# Tuning a nanobody against a Mycoplasma BspA protein

The most distinctive residue at this site is a phenylalanine flanked by two lysines, in a stretch of loops that mixes greasy and charged side chains. The target is a BspA family leucine-rich repeat surface protein from Mycoplasma capricolum, possibly a single domain of it, and the binder is a nanobody. All structures and binding changes here come from computer prediction, not measurement.

Target: MTIVQKNTKKVPKHLPLKINSLDETFKGLKSEKIENLEKWDTKNIKFLTKTFVDTDNFNQSINSWDVSNVIDMTKAFAGAKKFNIKFKFLRYIKG

Starting nanobody: QVQLQESGGGLVMTGGSLRLSCAVSGRPFNIFNYAWFRQAPGKEREFVSGMNVAADSTYSADSVKDRFTISRDKTKNTVYLQMNSLKPEDTAVYYCAAETTFSTGPITNPKDYNYWGQGTQVTVSS

Modelled complex:
Amino acid sequence: MTIVQKNTKKVPKHLPLKINSLDETFKGLKSEKIENLEKWDTKNIKFLTKTFVDTDNFNQSINSWDVSNVIDMTKAFAGAKKFNIKFKFLRYIKG
Amino acid sequence: QVQLQESGGGLVMTGGSLRLSCAVSGRPFNIFNYAWFRQAPGKEREFVSGMNVAADSTYSADSVKDRFTISRDKTKNTVYLQMNSLKPEDTAVYYCAAETTFSTGPITNPKDYNYWGQGTQVTVSS
């Protein structure tokens, strides 16, 4: 998925089903919150690498996201200057 | 199933060094936060050092922060604990642990960790 503009405050309500990566999508974001972000169906997402890297003000919970198919979340919030929310994603099903 | 296997423990003299390894298999390596815990006889399991994969950060208990360093090698799916300037008080079974909280803060409570290795003994002698 393409990197969004740094002042983005709203995304489409639906994430296209063909998208499997949010690599760097919100890199350098200046907004505190993004409308509709929490509504995205993320079950097809495999990569959250650097998704919110170097954000200035971003501080929004995305605990609604289904990350059960994610295989890499390295640096998803590295350099996120104001991010301080703690949340759990959906967990793997225990065997 | 995720599996964690510790190695590298042993007997070492006071002032010596050891490097512990934790081989991770069964699930993708880059979705977990990792930590080392230790347990001495008659004591509760205590936090040693941890890493937050999303924040790309590490943190350690005050008693070890100048001497122990957690790290990882993504190409080997392995987490390390470098232990320097070892003291008899560091004698314990050391456990590697993993969990998947998406946060930027330290995660130091053993109850927050879902996956554990079998442990490796470190003994520091005078």

Numbering runs sequentially along each chain, without an antibody scheme. Each mutant is built on the working design, meaning the best nanobody so far, and compared with it.

## CDR1 and its neighbours

Start with I31Y in the nanobody's CDR1, where the isoleucine rests against target V70, I71 and Y92. Put simply, the mutation is predicted to make this binder stick far less tightly. The mutant has no reliable docked position, so its contacts can't be read. My guess is that tyrosine is too bulky for this hydrophobic patch.

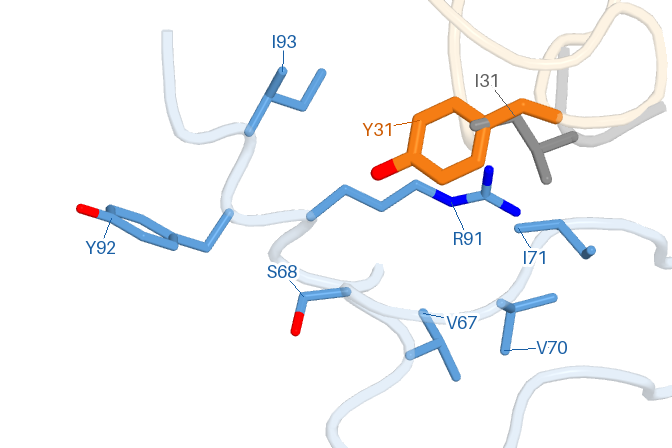
I31Y near target V70, I71 and Y92, with the old side chain gray, the new one orange and target residues blue. Dashes in these pictures mark polar contacts in a single prediction; the text goes by what most predictions agree on, which may be fewer bonds.

Next, P28I comes with Y34V. The proline lies against target I71, while the tyrosine has no consistent partner on the target. There is reason to expect that the pair makes binding much weaker. Again the complex can't be placed with confidence. Losing proline's rigidity or tyrosine's support could reshape the loop, but the two effects can't be separated.

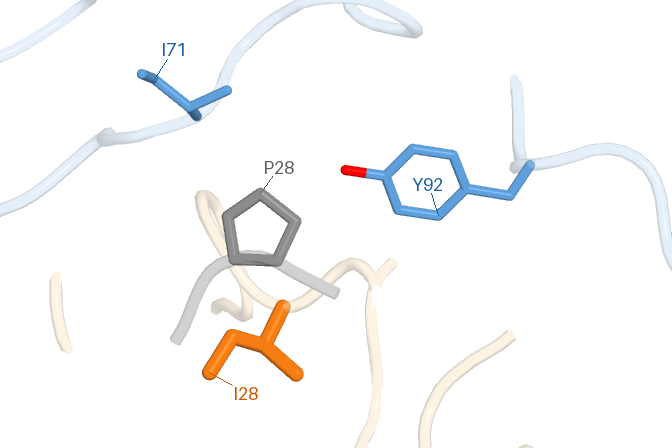
P28I near target I71 and Y92, with the mutant laid onto the earlier design's pose.

Now take R27K with the CDR2 mutation V53W. The arginine only grazes target S68 and Y92. The valine sits against target M73 and T74, with a main-chain hydrogen bond to K75. This binder is a far weaker predicted hit than the working design, with no dependable binding geometry. Tryptophan could crowd the closely paired backbones, though R27K may contribute too.

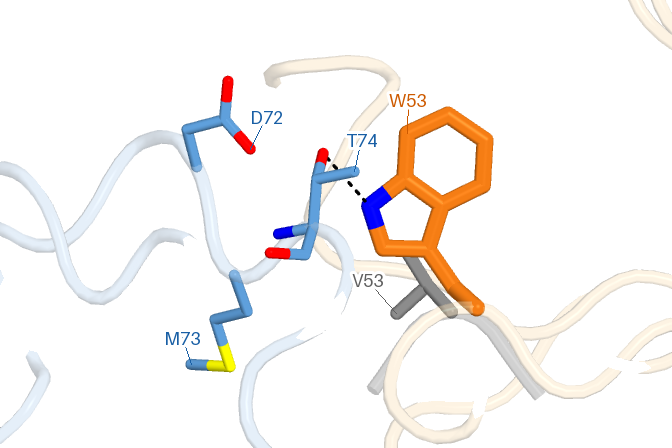
V53W beside target D72, M73 and T74.

## CDR3 and the target's two hydrophobic patches

T100S trims a CDR3 threonine that just brushes target Y92. Once it is made, the binder is expected to grip about as tightly as before. Serine skims target Y92 and I93, and binder F102 picks up target L48. The missing methyl group probably had little to do, and the starting sequence remains the working design.

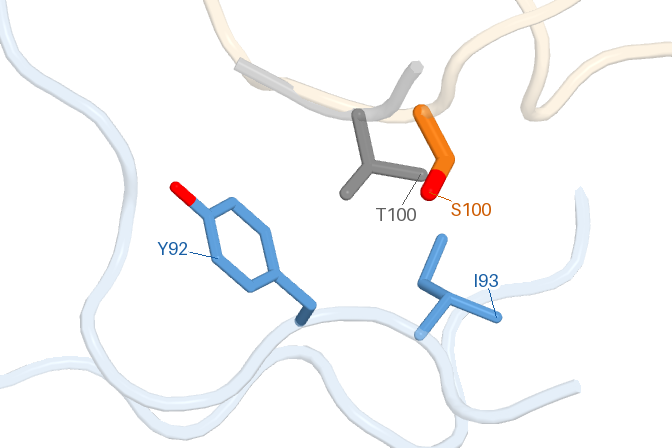
T100S near target Y92 and I93.

R27H and S103I change the arginine that grazes target S68 and Y92 and a serine that lies against target K86. In short, the pair makes the binder stick less tightly in the prediction. Histidine settles against target Y92, but isoleucine leaves K86 and only brushes F87. The loss in CDR3 may outweigh the gain in CDR1, although this mutant can't assign blame.

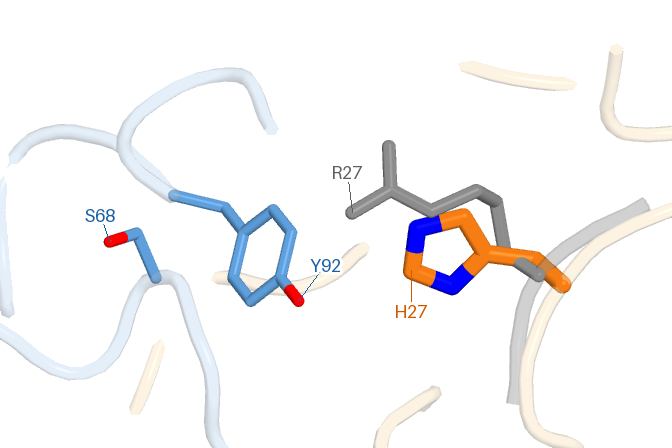
R27H near target S68 and Y92.

N30E and F102A alter two well-connected residues. The asparagine packs against and hydrogen-bonds to target D72, and pairs its backbone with M73. The phenylalanine nestles among target I62, M73, A76, F77, F87 and F89, with a main-chain bond to F87, the phenylalanine between the lysines.

We can expect these mutations to weaken binding greatly. Both backbone bonds survive, but glutamate trades the bond to target D72 for a clash of like charges, and alanine reaches only target F87 and F89. Repulsion and an underfilled pocket are both plausible causes.

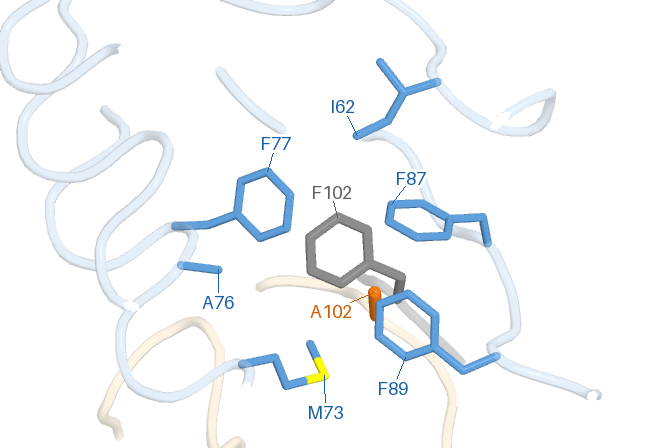
F102A among target I62, M73, A76, F77, F87 and F89.

## CDR2 and the aromatic pocket

A55Q lengthens a residue in only glancing contact with target F77 and A78. The mutant is modelled as a comparable hit, and it isn't kept. Glutamine stays just as peripheral, suggesting it has room to point away. Binder T104 loses its hydrogen bond to the backbone of target F83, with no evident net cost.

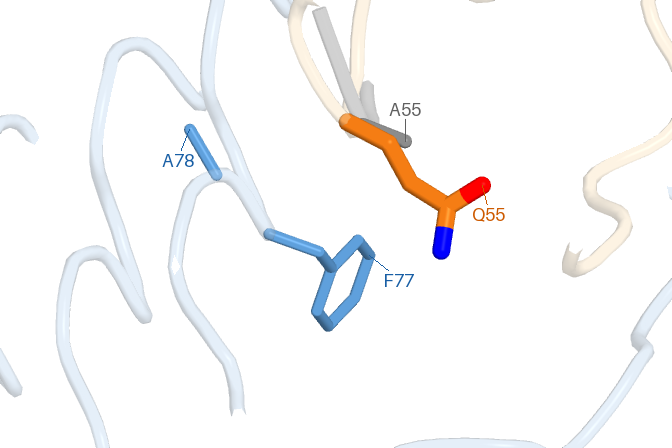
A55Q beside target F77 and A78.

One position earlier, A54E replaces an alanine whose main chain hydrogen-bonds to target A76, F77 and A78. With that change, the binder is predicted to grip far more loosely. No trustworthy complex emerges. Backbones this close likely leave little room for a long side chain, particularly a charged one that needs water around it.

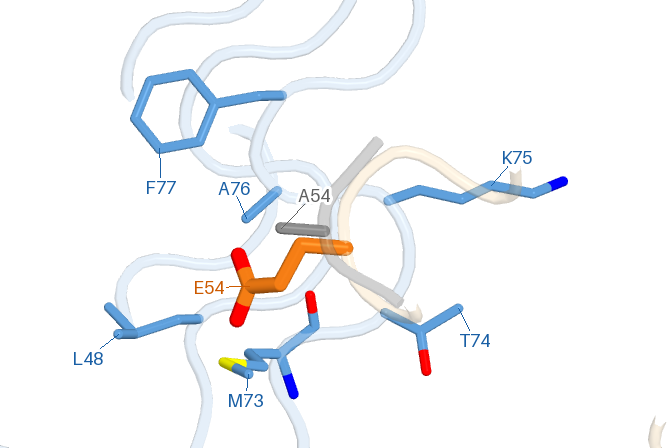
A54E near target M73 through F77 and L48, with the mutant laid onto the earlier design's pose.

D56Y and F102W bring in larger aromatics, replacing an aspartate that leans on target K75 and the phenylalanine in the pocket around F87. Put simply, they make the binder stick more tightly in the model, and this becomes the working design.

Tyrosine covers target T74 as well as K75; a flat ring suits the nonpolar stem of a lysine. Tryptophan adds target L48 and V67, gives up A76 and keeps the backbone bond. Either mutation could supply the gain.

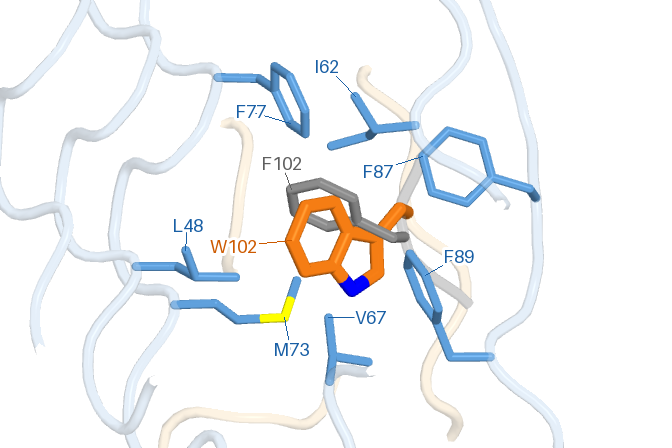
F102W among target L48, I62, V67, M73, F77, F87 and F89.

V53T and Y56F add a hydroxyl to the residue against target M73 and T74, and remove one from the ring over T74 and K75. There is reason to expect binding that is neither stronger nor weaker. The contacts are unchanged, including the main-chain bond to target K75, so shape probably matters more here than either hydroxyl. The working design keeps V53 and Y56.

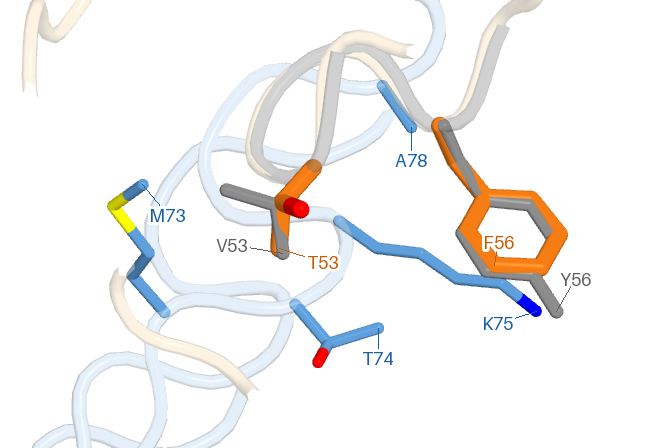
V53T and Y56F near target M73, T74, K75 and A78.

W102F restores phenylalanine where tryptophan spans the pocket from target L48 to F89. It comes with D112E, at an aspartate that hardly reaches target K86 and K88. This binder is a stronger predicted hit, and both mutations carry forward.

Phenylalanine holds target M73, F77, F87 and F89. The longer E112 forms a salt bridge with target K86, and binder E99 forms one with K88, while binder V53 eases off M73 and T74. Charge pairing or a better pocket fit could explain the gain; neither is isolated.

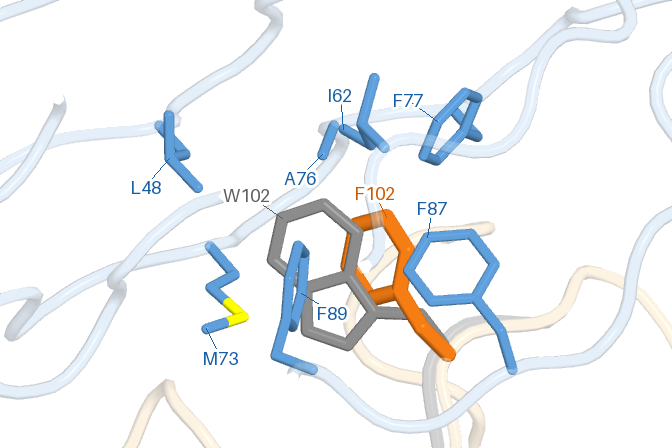
W102F among target L48, I62, M73, A76, F77, F87 and F89.

## The flanks of the pocket

I31V shortens the isoleucine, which now contacts target V70 and I71. Once shortened, the binder is expected to grip about as tightly as the working design. Valine keeps both partners and adds target I93. Unlike tyrosine, it apparently preserves the compact, branched shape this patch suits. I31 stays.

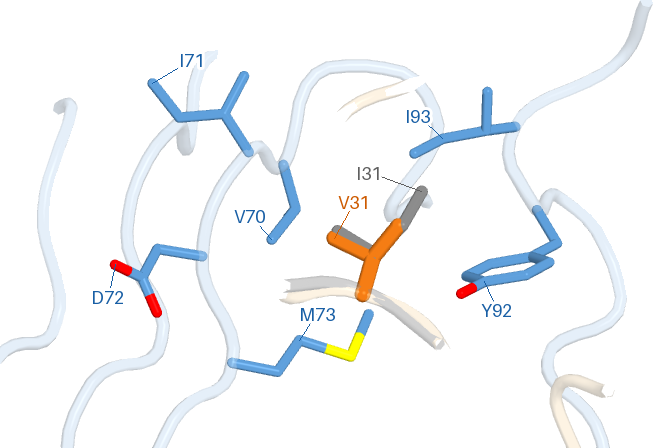
I31V near target V70, I71, Y92 and I93.

A55I and T104I replace the alanine skimming target F77 and A78 and the threonine bonded to the backbone of target F83. Simply put, predicted sticking is much poorer. I55 meets target F77 and I104 meets F83 and N84, but the hydrogen bond disappears, as does binder E99's salt bridge. The A55Q mutant lost that same hydrogen bond harmlessly, so I suspect the added branched bulk shifts the loops.

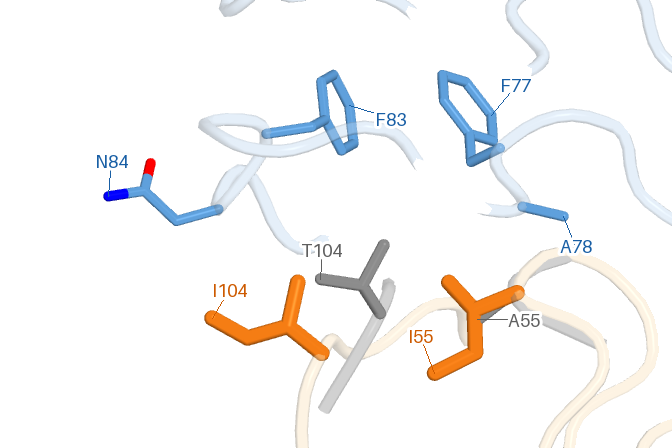
T104I and A55I near target F77, A78, F83 and N84.

S103D puts an acid where serine rests on target K86. The model gives reason to expect weaker binding. Aspartate does form a salt bridge with that lysine, but binder E112 loses its own, binder T101 loses contact with it, and binder T104's bond to target F83 goes. The new pairing seems to come at the expense of the surrounding fit.

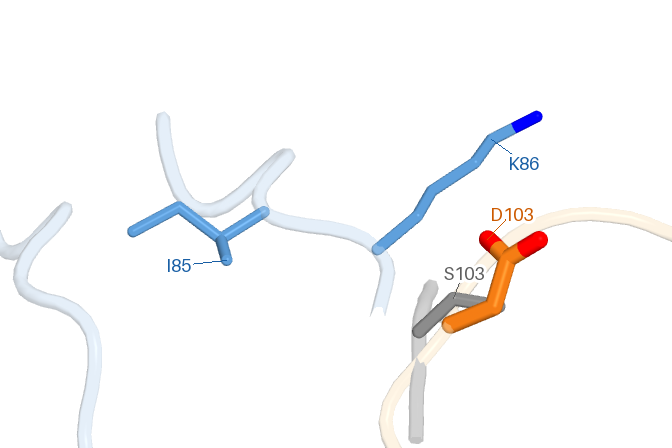
S103D beside target I85 and K86.

## The CDR3 tip and its surroundings

F102V removes the ring that contacts target M73, F77, F87 and F89. The binder with valine is a stronger computed hit and becomes the working design. Valine gives up target M73 but keeps all three phenylalanines and the main-chain bond to F87. Less contact doesn't explain a gain. Possibly a β-branched residue favors the extended backbone that pairs with the target.

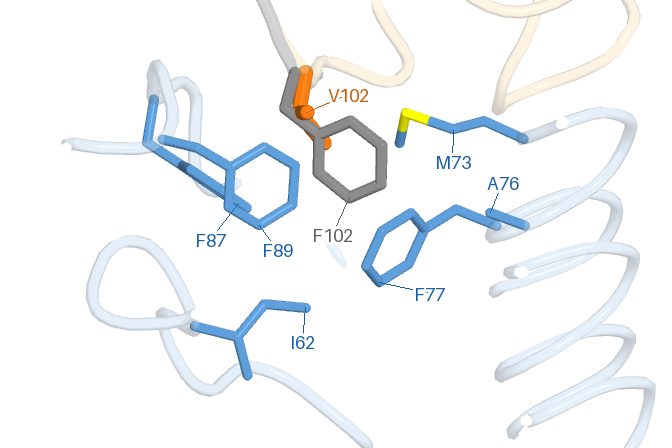
F102V among target I62, M73, A76, F77, F87 and F89.

S103I now appears alone, again replacing the serine against target K86. With it in place, the binder is predicted to grip more loosely. Isoleucine still meets that lysine, while binder R27 loses a contact with target I93, so the local contacts explain little. Taken with S103D, the result suggests this position prefers a small side chain.

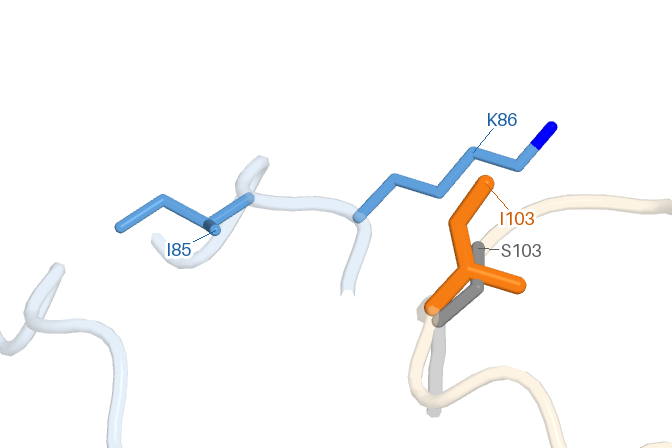
S103I beside target I85 and K86.

V102S puts a polar group where valine sits against target F77, F87 and F89. In plain terms, the binder is expected to stick less tightly. Serine keeps the backbone bond but loses the packing, and binder T101 and T104 shift their contacts toward the pocket. The bond alone seems insufficient without a hydrophobic side chain covering those rings.

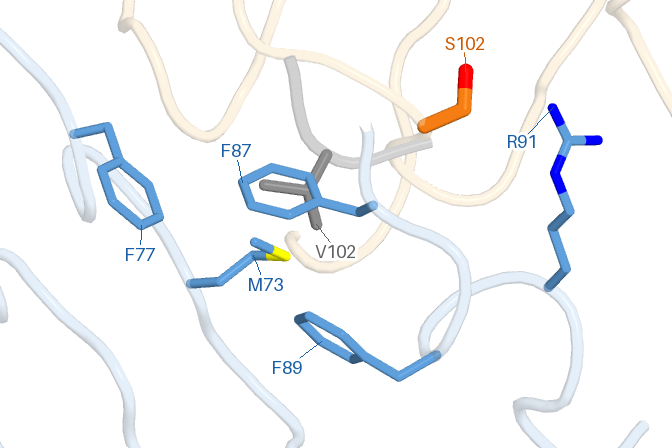
V102S near target M73, F77, F87 and F89.

E112D shortens the acid that pairs with target K86. There is reason to expect essentially unchanged binding. Aspartate has no lasting contact, while binder R27 gains a hydrogen bond to the backbone of target I93 and touches G95. The salt bridge appears dispensable in this background, or its loss is offset. E112 is retained.

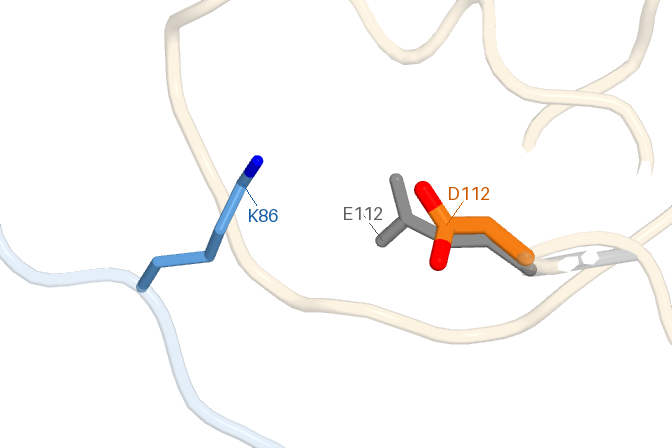
E112D near target K86.

I31A and V102M change both hydrophobic anchors: the isoleucine now against target V70, I71 and I93, and the valine against F77, F87 and F89. This binder is a much weaker predicted hit. Alanine retains only target I71. Methionine reaches target L48, M73 and F77, but loses F87, F89 and the backbone bond. Both anchors look compromised, and their shares of the loss are unknown.

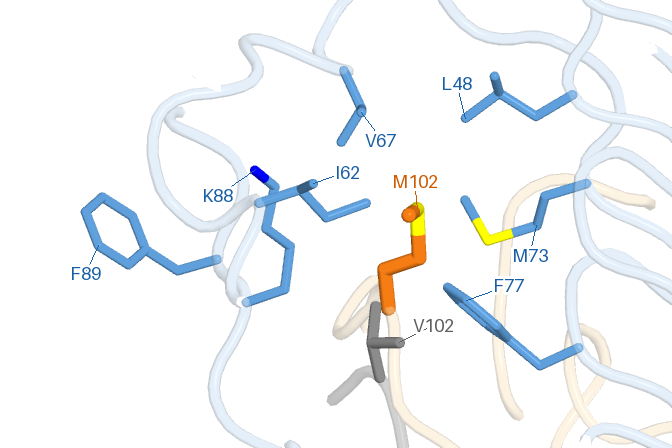
V102M near target L48, M73, F77 and F89.

## What this target wants

The best design overall carries D56Y, F102V and D112E. Its predicted binding is far better than the starting nanobody's, and its interface is modelled with confidence.

Final nanobody: QVQLQESGGGLVMTGGSLRLSCAVSGRPFNIFNYAWFRQAPGKEREFVSGMNVAAYSTYSADSVKDRFTISRDKTKNTVYLQMNSLKPEDTAVYYCAAETTVSTGPITNPKEYNYWGQGTQVTVSS

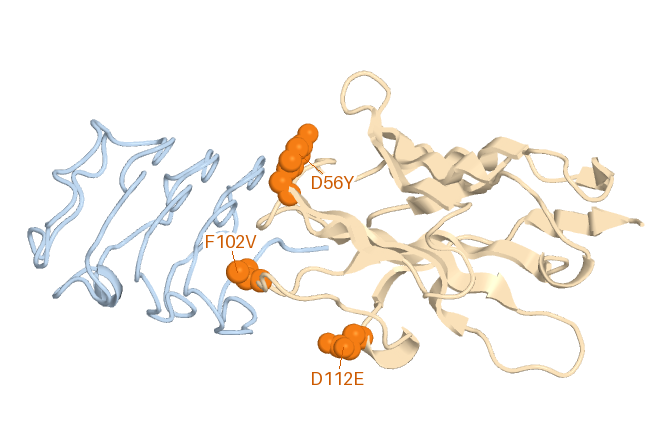
The final complex, with the target pale blue, the binder pale orange and the side chains that differ from the start as orange spheres.

The predictions favor an interface built on backbone pairing and modest hydrophobic side chains. Binder position 102 should cover target F77, F87 and F89 while keeping its main-chain bond to F87. Valine does best, aromatics are accommodated, and serine falls short. Binder position 31 wants isoleucine or valine against target V70 and I71, with P28 alongside and neutral N30 facing target D72.

In CDR2, the models favor compact residues at 53 and 54, where the backbone pairs with target K75 through A78. An aromatic at 56 over target T74 and K75 fits well, though its benefit is never isolated. Near target K86, keep binder S103 small. Glutamate at 112 can reach that lysine but appears optional.

Avoid tyrosine at binder position 31, glutamate at 54, and isoleucine or aspartate at 103. An acid at 30, tryptophan at 53 and isoleucine at 55 or 104 are also suspect, though each appears only in a double mutant. On this target, an extra contact or salt bridge doesn't by itself improve predicted binding.